Interviewer: How does a binder cover a helical surface where hydrocarbon side chains lie beside acids that are costly to strip of water? That is the problem at this site on a DUF3077 domain-containing protein from Vibrio.

The target sequence: MSNERITFKPTIEQYNAFSSEPEVQRMFAVAAALELIQADVAGTTENKTCSLLQGHMERLSSYADNIQEALKVK

The starting minibinder, 88 residues long: SRRFYLVLAEKNAGISEEEKDEIEKNIDEELEKYDIEAMALAIPKEDGSYTFALSIRDKGHSLPFSFEAKSAKEAEKIILKIIKDIEN

Designer: It approaches with four strands and nearby loops. None of these binders has been made or tested, so structures and binding effects alike are predictions. Each candidate carries substitutions in the running best, initially the starting design, and residues are the binder's unless assigned to the target.

Interviewer: Does E37T with A38V bring about stronger binding than that of the running best?

Designer: No, predicted binding weakens. E37, on strand 2, rests against target T11 and hydrogen-bonds to the backbone of target I12, though it lies near the like charge of target E13. Threonine instead touches target I12 and hydrogen-bonds to target E13. Position 38 only grazes the target either way. Neither substitution can be blamed alone, and both are dropped.

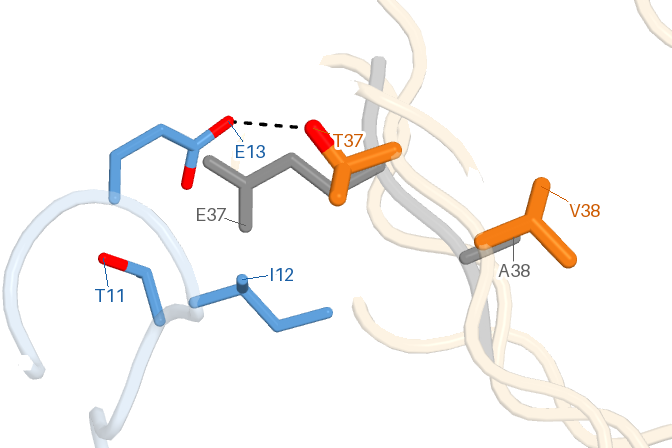
E37T and A38V beside target T11, I12 and E13, with old side chains gray, new ones orange and target residues blue. Only one of the repeated predictions is pictured each time, with dashes for its possible hydrogen bonds; the discussion ignores those that don't recur across predictions.

Interviewer: What is your verdict on R57D: a help, a hindrance or neither?

Designer: A predicted hindrance. R57, on strand 3, hydrogen-bonds to the backbone of target K9 and P10. The shorter aspartate lies against target F8 and K9 without those bonds. Elsewhere, R3 loses its salt bridge to target E13, and E37 loses its backbone bond and its contact with target T11.

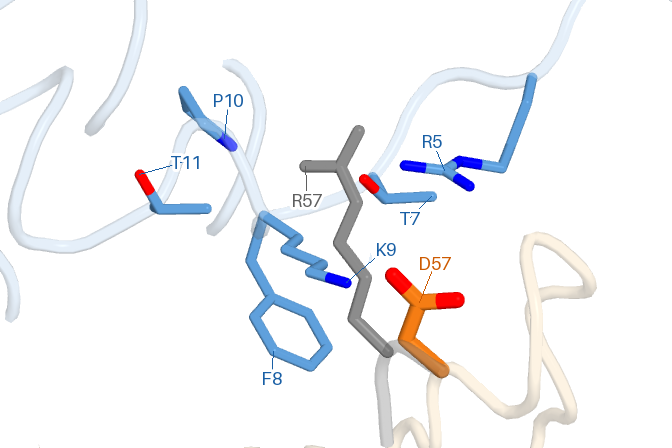
R57D with target F8, K9 and P10.

Interviewer: Does L41D make this a better binder?

Designer: No, a far worse one in the predictions. L41, on strand 2, nestles against target L36 and Y63. The variant cannot be placed reliably, so its contacts are unknown, but burying a charge against those hydrophobic side chains is probably costly.

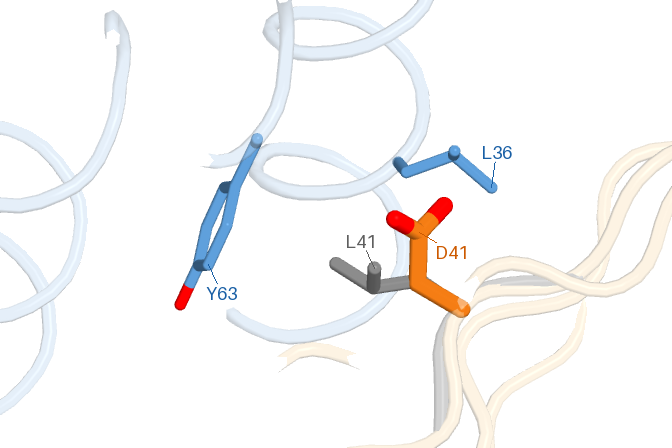
L41D overlaid on the earlier pose, with target L36 and Y63.

Interviewer: Should the P64T candidate bind worse than the running best?

Designer: No, it is expected to bind about as well. P64, on strand 4, touches target A39. Threonine keeps that contact and adds target E35, while R57 comes near the like charge of target K9. Proline seems dispensable, but with no gain from replacing it, it stays.

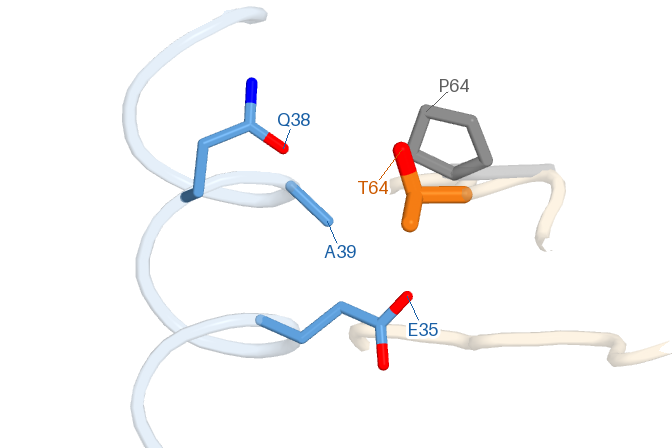
P64T with target E35, Q38 and A39.

Interviewer: Is binding enhanced by R57A?

Designer: No, predicted binding is essentially unaltered, and R57 stays. Alanine touches target F8 and gives up the same bonds as aspartate does, including those of R3 and E37. Here, however, E37 finds a salt bridge with target K9. That may compensate, or aspartate's charge may be the real liability; the lost bonds alone cannot explain both results.

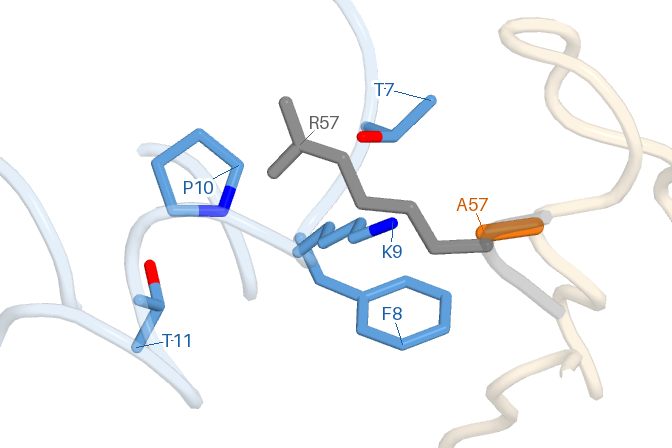
R57A with target F8, K9 and P10.

Interviewer: If the binder carried M39W, would its binding get stronger?

Designer: No, it is predicted to weaken sharply. M39, on strand 2, fits among target L36, I67 and L71, whereas the tryptophan variant has no dependable pose. Both residues are hydrophobic, so I infer that this space accepts a flexible chain more readily than a rigid double ring.

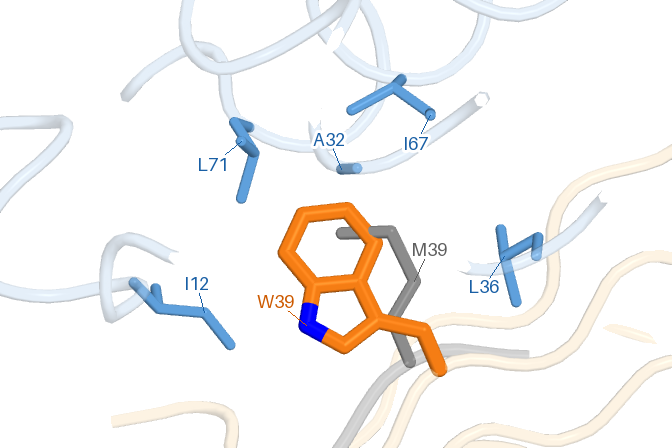
M39W with target L36, I67 and L71.

Interviewer: Does A9K bring about stronger binding?

Designer: No, modelled binding weakens greatly. A9 sits in a loop with its methyl group against target Y63. With lysine, no convincing complex emerges. A long, charged side chain may simply lack room there.

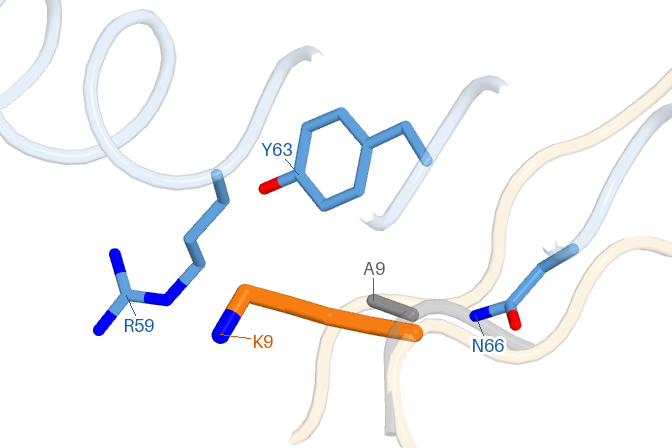
A9K overlaid on the earlier pose, with target R59, Y63 and N66.

Interviewer: Is S66H a help, a hindrance or neither?

Designer: A hindrance, as computed. S66, on strand 4, hydrogen-bonds to target D40. Histidine keeps that bond and leans on target D40 and G43, while I43 and A53 also gain contact with that aspartate. These added contacts do not explain the decline.

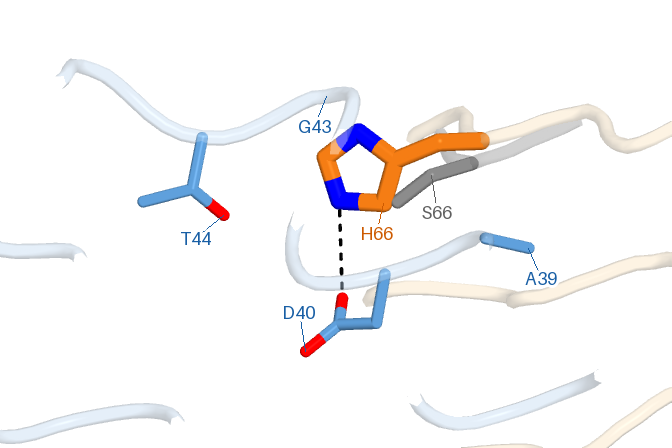
S66H with target A39, D40, G43 and T44.

Interviewer: Does A53Y with R57A make a better binder?

Designer: No, a much worse one is predicted. Beforehand, A53 on strand 3 touches target L36 and R57 holds the target backbone; afterwards, the pose is uncertain. Since R57A alone is neutral, suspicion falls on the tyrosine, whose ring probably crowds the space between strand and helix.

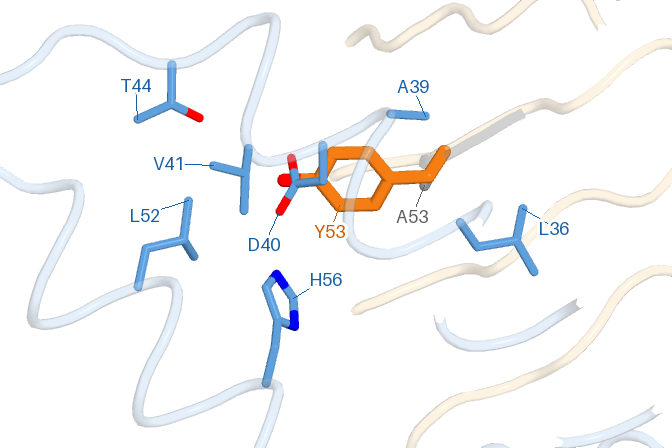
A53Y overlaid on the earlier pose, with target L36, A39 and D40.

Interviewer: Should a candidate with E37K and A38R bind worse than the running best?

Designer: Yes, far worse by prediction. E37 holds the backbone of target I12 and A38 merely brushes that residue, but the variant has no trustworthy placement to compare. Positive charge might look attractive near target E13, yet this pair fares badly, and their separate effects are unknown.

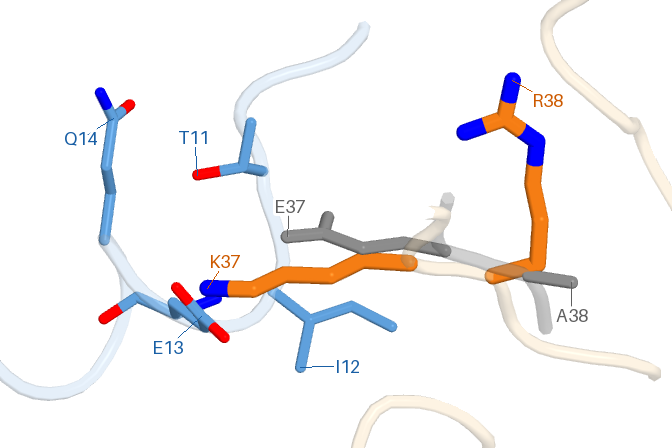
E37K and A38R overlaid on the earlier pose, with target T11, I12, E13 and Q14.

Interviewer: Is binding enhanced by E37S with A40I?

Designer: No, it is essentially unaltered in the predictions, and neither is kept. Serine makes no lasting target contact, and R3 loses its salt bridge. Position 40, also on strand 2, only skims target L36 in either form. The backbone bond from E37 thus appears expendable, unless isoleucine somehow offsets its loss.

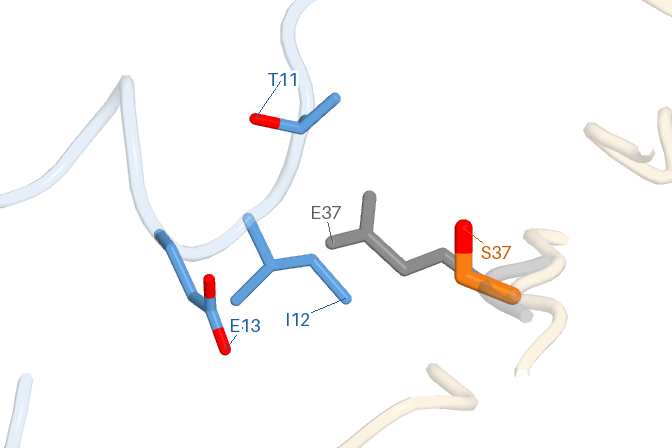
E37S with target T11, I12 and E13.

Interviewer: If the binder carried V7I and L8A, would binding get stronger?

Designer: Yes, predicted binding strengthens, and this becomes the running best. On strand 1, position 7 still lies against target N66 and I67. Position 8 still hydrogen-bonds to target N66 through its own backbone, which requires no particular side chain. The R3 salt bridge is lost. Isoleucine's extra carbon may fill the space better, but removing leucine could matter too, so the credit belongs to the pair.

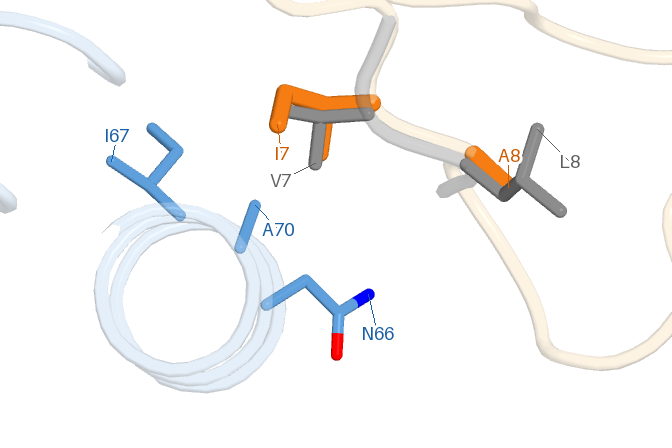
V7I and L8A with target N66, I67 and A70.

Interviewer: Does A8Q with S55M bring about stronger binding than the new running best?

Designer: No, computed binding weakens. Q8 retains the backbone bond to target N66. On strand 3, S55 hydrogen-bonds to target E35, whereas methionine only rests against it; R57 meanwhile gains a bond to the backbone of target K9. Covering a carboxylate while removing its hydroxyl partner is plausibly unfavorable, although glutamine may contribute.

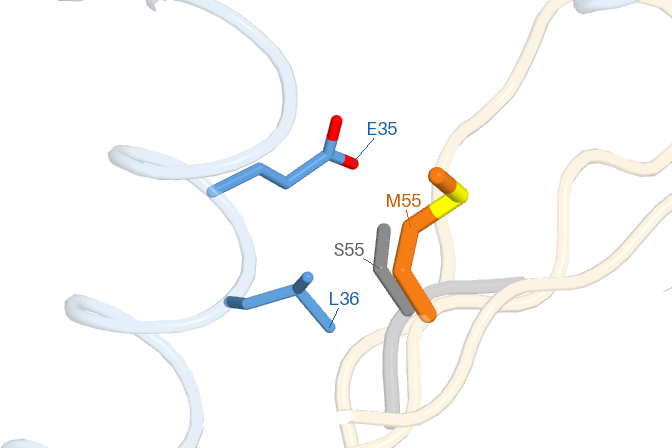
S55M with target E35 and L36.

Interviewer: Your verdict on L54W: help, hindrance or neither?

Designer: A large predicted hindrance. Position 54, on strand 3, hardly reaches target L36 and A39 with either side chain, yet the binder shifts. E37 lets go of target I12 and A53 of target L36, while new contacts form with target T7, F8 and K9. The bulky ring may disturb the binder's own packing.

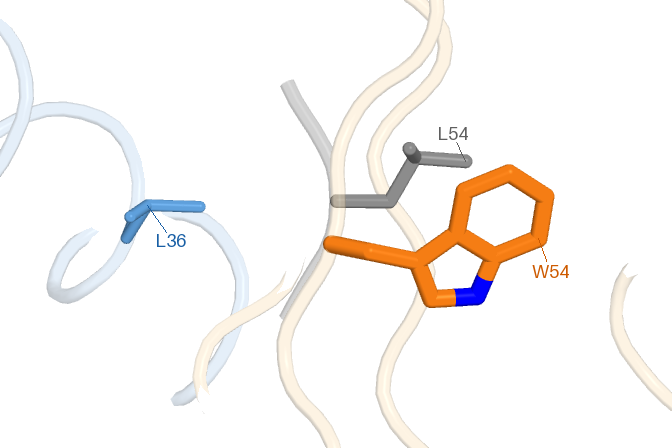
L54W with target L36.

Interviewer: Does R3G with E37H make this a better binder?

Designer: No, a worse one, as modelled. The loop residue R3 now only grazes target I12, and glycine makes no stable contact. Histidine trades E37's hold on target T11 and I12 for contact with target K9. Either that exchange or a floppier loop could be responsible.

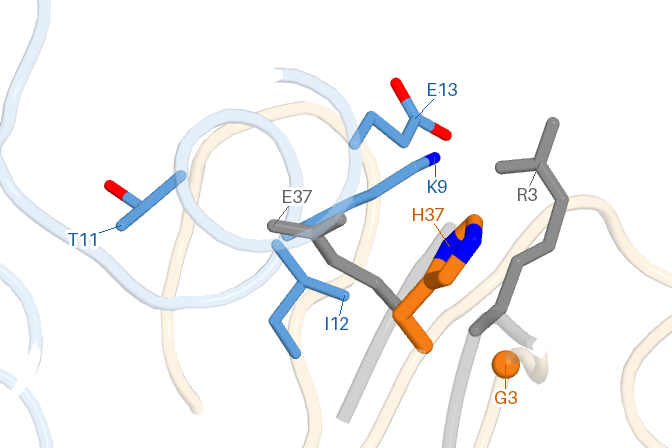
R3G and E37H with target K9, T11, I12 and E13.

Interviewer: Should E37Y bind worse than the running best?

Designer: Yes, it is expected to bind worse. Tyrosine gives up the contacts with target T11 and I12, backbone bond included, and scarcely reaches target E13. Because the serine candidate loses that bond without penalty, I suspect the ring itself fits poorly.

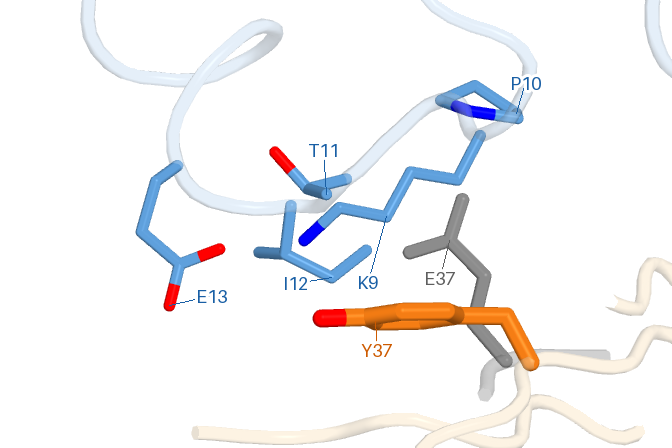
E37Y with target T11, I12 and E13.

Interviewer: Is binding enhanced by Y5F?

Designer: Yes, greatly enhanced in the predictions, making this the running best. Y5, on strand 1, lies against target I12, A70 and L71. Phenylalanine keeps target I12 and L71 and reaches target F28 and I67. With no hydroxyl needing water or a bonding partner, the ring can presumably settle deeper among these hydrophobic residues.

Nearby, S1 gains a hydrogen bond to target E13, and R2 one to the backbone of target A70. The improvement comes despite M39 leaving target I67, A53 leaving target L36, and R57 losing its bond to target P10.

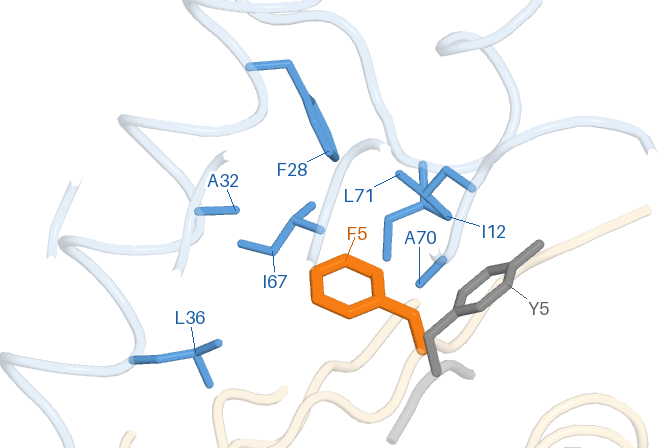
Y5F with target I12, F28, I67, A70 and L71.

Interviewer: If the binder carried E37F, would binding get stronger?

Designer: No, predicted binding falls steeply instead. Phenylalanine only brushes target I12, losing glutamate's backbone bond and its contact with target T11. The binder moves, separating S1 from target E13 and R2 from target L71. Gains elsewhere, including a bond from S66 to target D40, do not compensate. Again, a ring seems ill suited here.

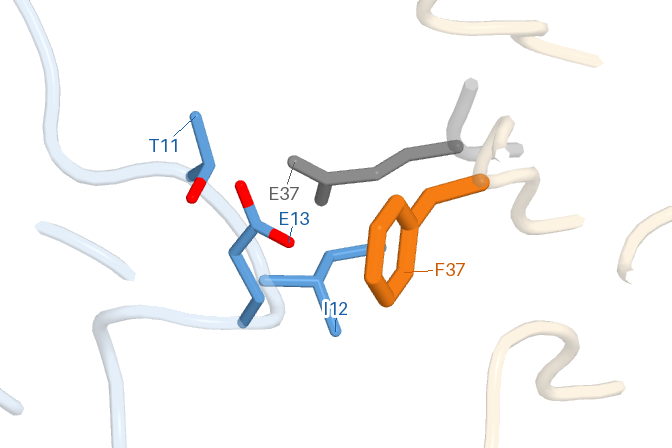
E37F with target T11, I12 and E13.

Interviewer: Does F5K with I7M bring about stronger binding?

Designer: No, modelled binding weakens drastically, and no reliable pose remains. In the running best, F5 occupies its hydrophobic cluster while I7 touches target L36, Y63, N66 and I67. Putting a charge in place of the ring is the likelier cause, but methionine's effect is not isolated.

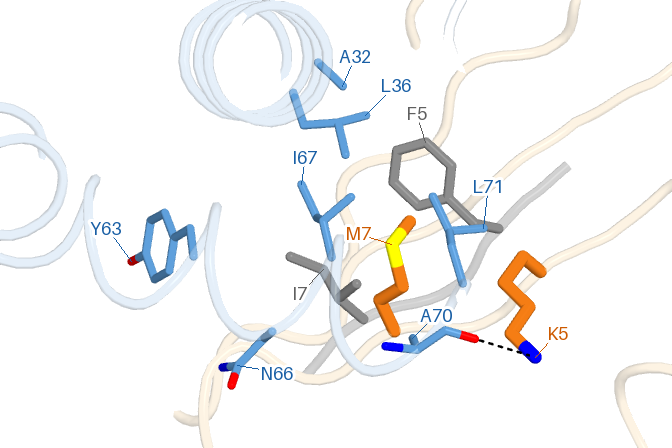
F5K and I7M with target L36, Y63, N66, I67 and L71.

Interviewer: Which design is best overall?

Designer: The one carrying Y5F, V7I and L8A. It is predicted to bind far better than the start, with a confidently modelled interface.

Its sequence: SRRFFLIAAEKNAGISEEEKDEIEKNIDEELEKYDIEAMALAIPKEDGSYTFALSIRDKGHSLPFSFEAKSAKEAEKIILKIIKDIEN

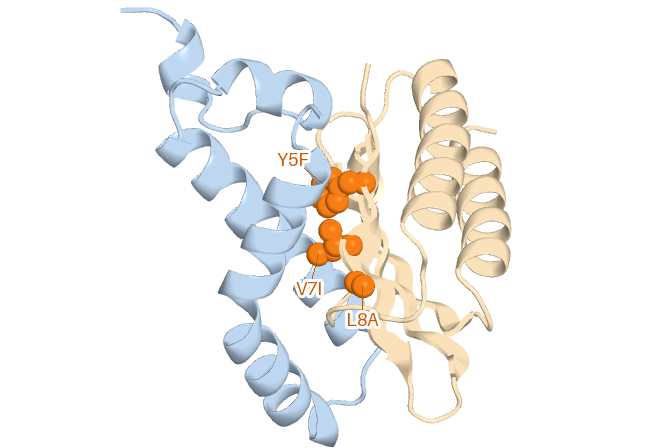
The final complex, with the target pale blue, the binder pale orange and the Y5F, V7I and L8A side chains as orange spheres.

Interviewer: What does this target want from a binder?

Designer: The predictions favor a closely fitted hydrophobic center. That means phenylalanine at position 5 against target I12, F28, I67 and L71, and isoleucine at 7 paired with alanine at 8, whose backbone bonds to target N66. Methionine at 39 and leucine at 41 cover target L36, while small alanines at 9 and 53 appear to allow a close approach.

Around that center, the favored design meets the target's acids with polar groups: S55, R57 and S62 at target E35, and S1 and R3 at target E13. Glutamate suits position 37, though serine is tolerated alongside A40I. Alanine at 57 and threonine at 64 are tolerated too.

The predictions disfavor aspartate at 41 or 57, lysine at 9 and probably at 5, histidine at 66, and large rings at 37, 39, 54 and probably 53. They favor hydrophobic side chains sized to the available space, with charge kept at the rim.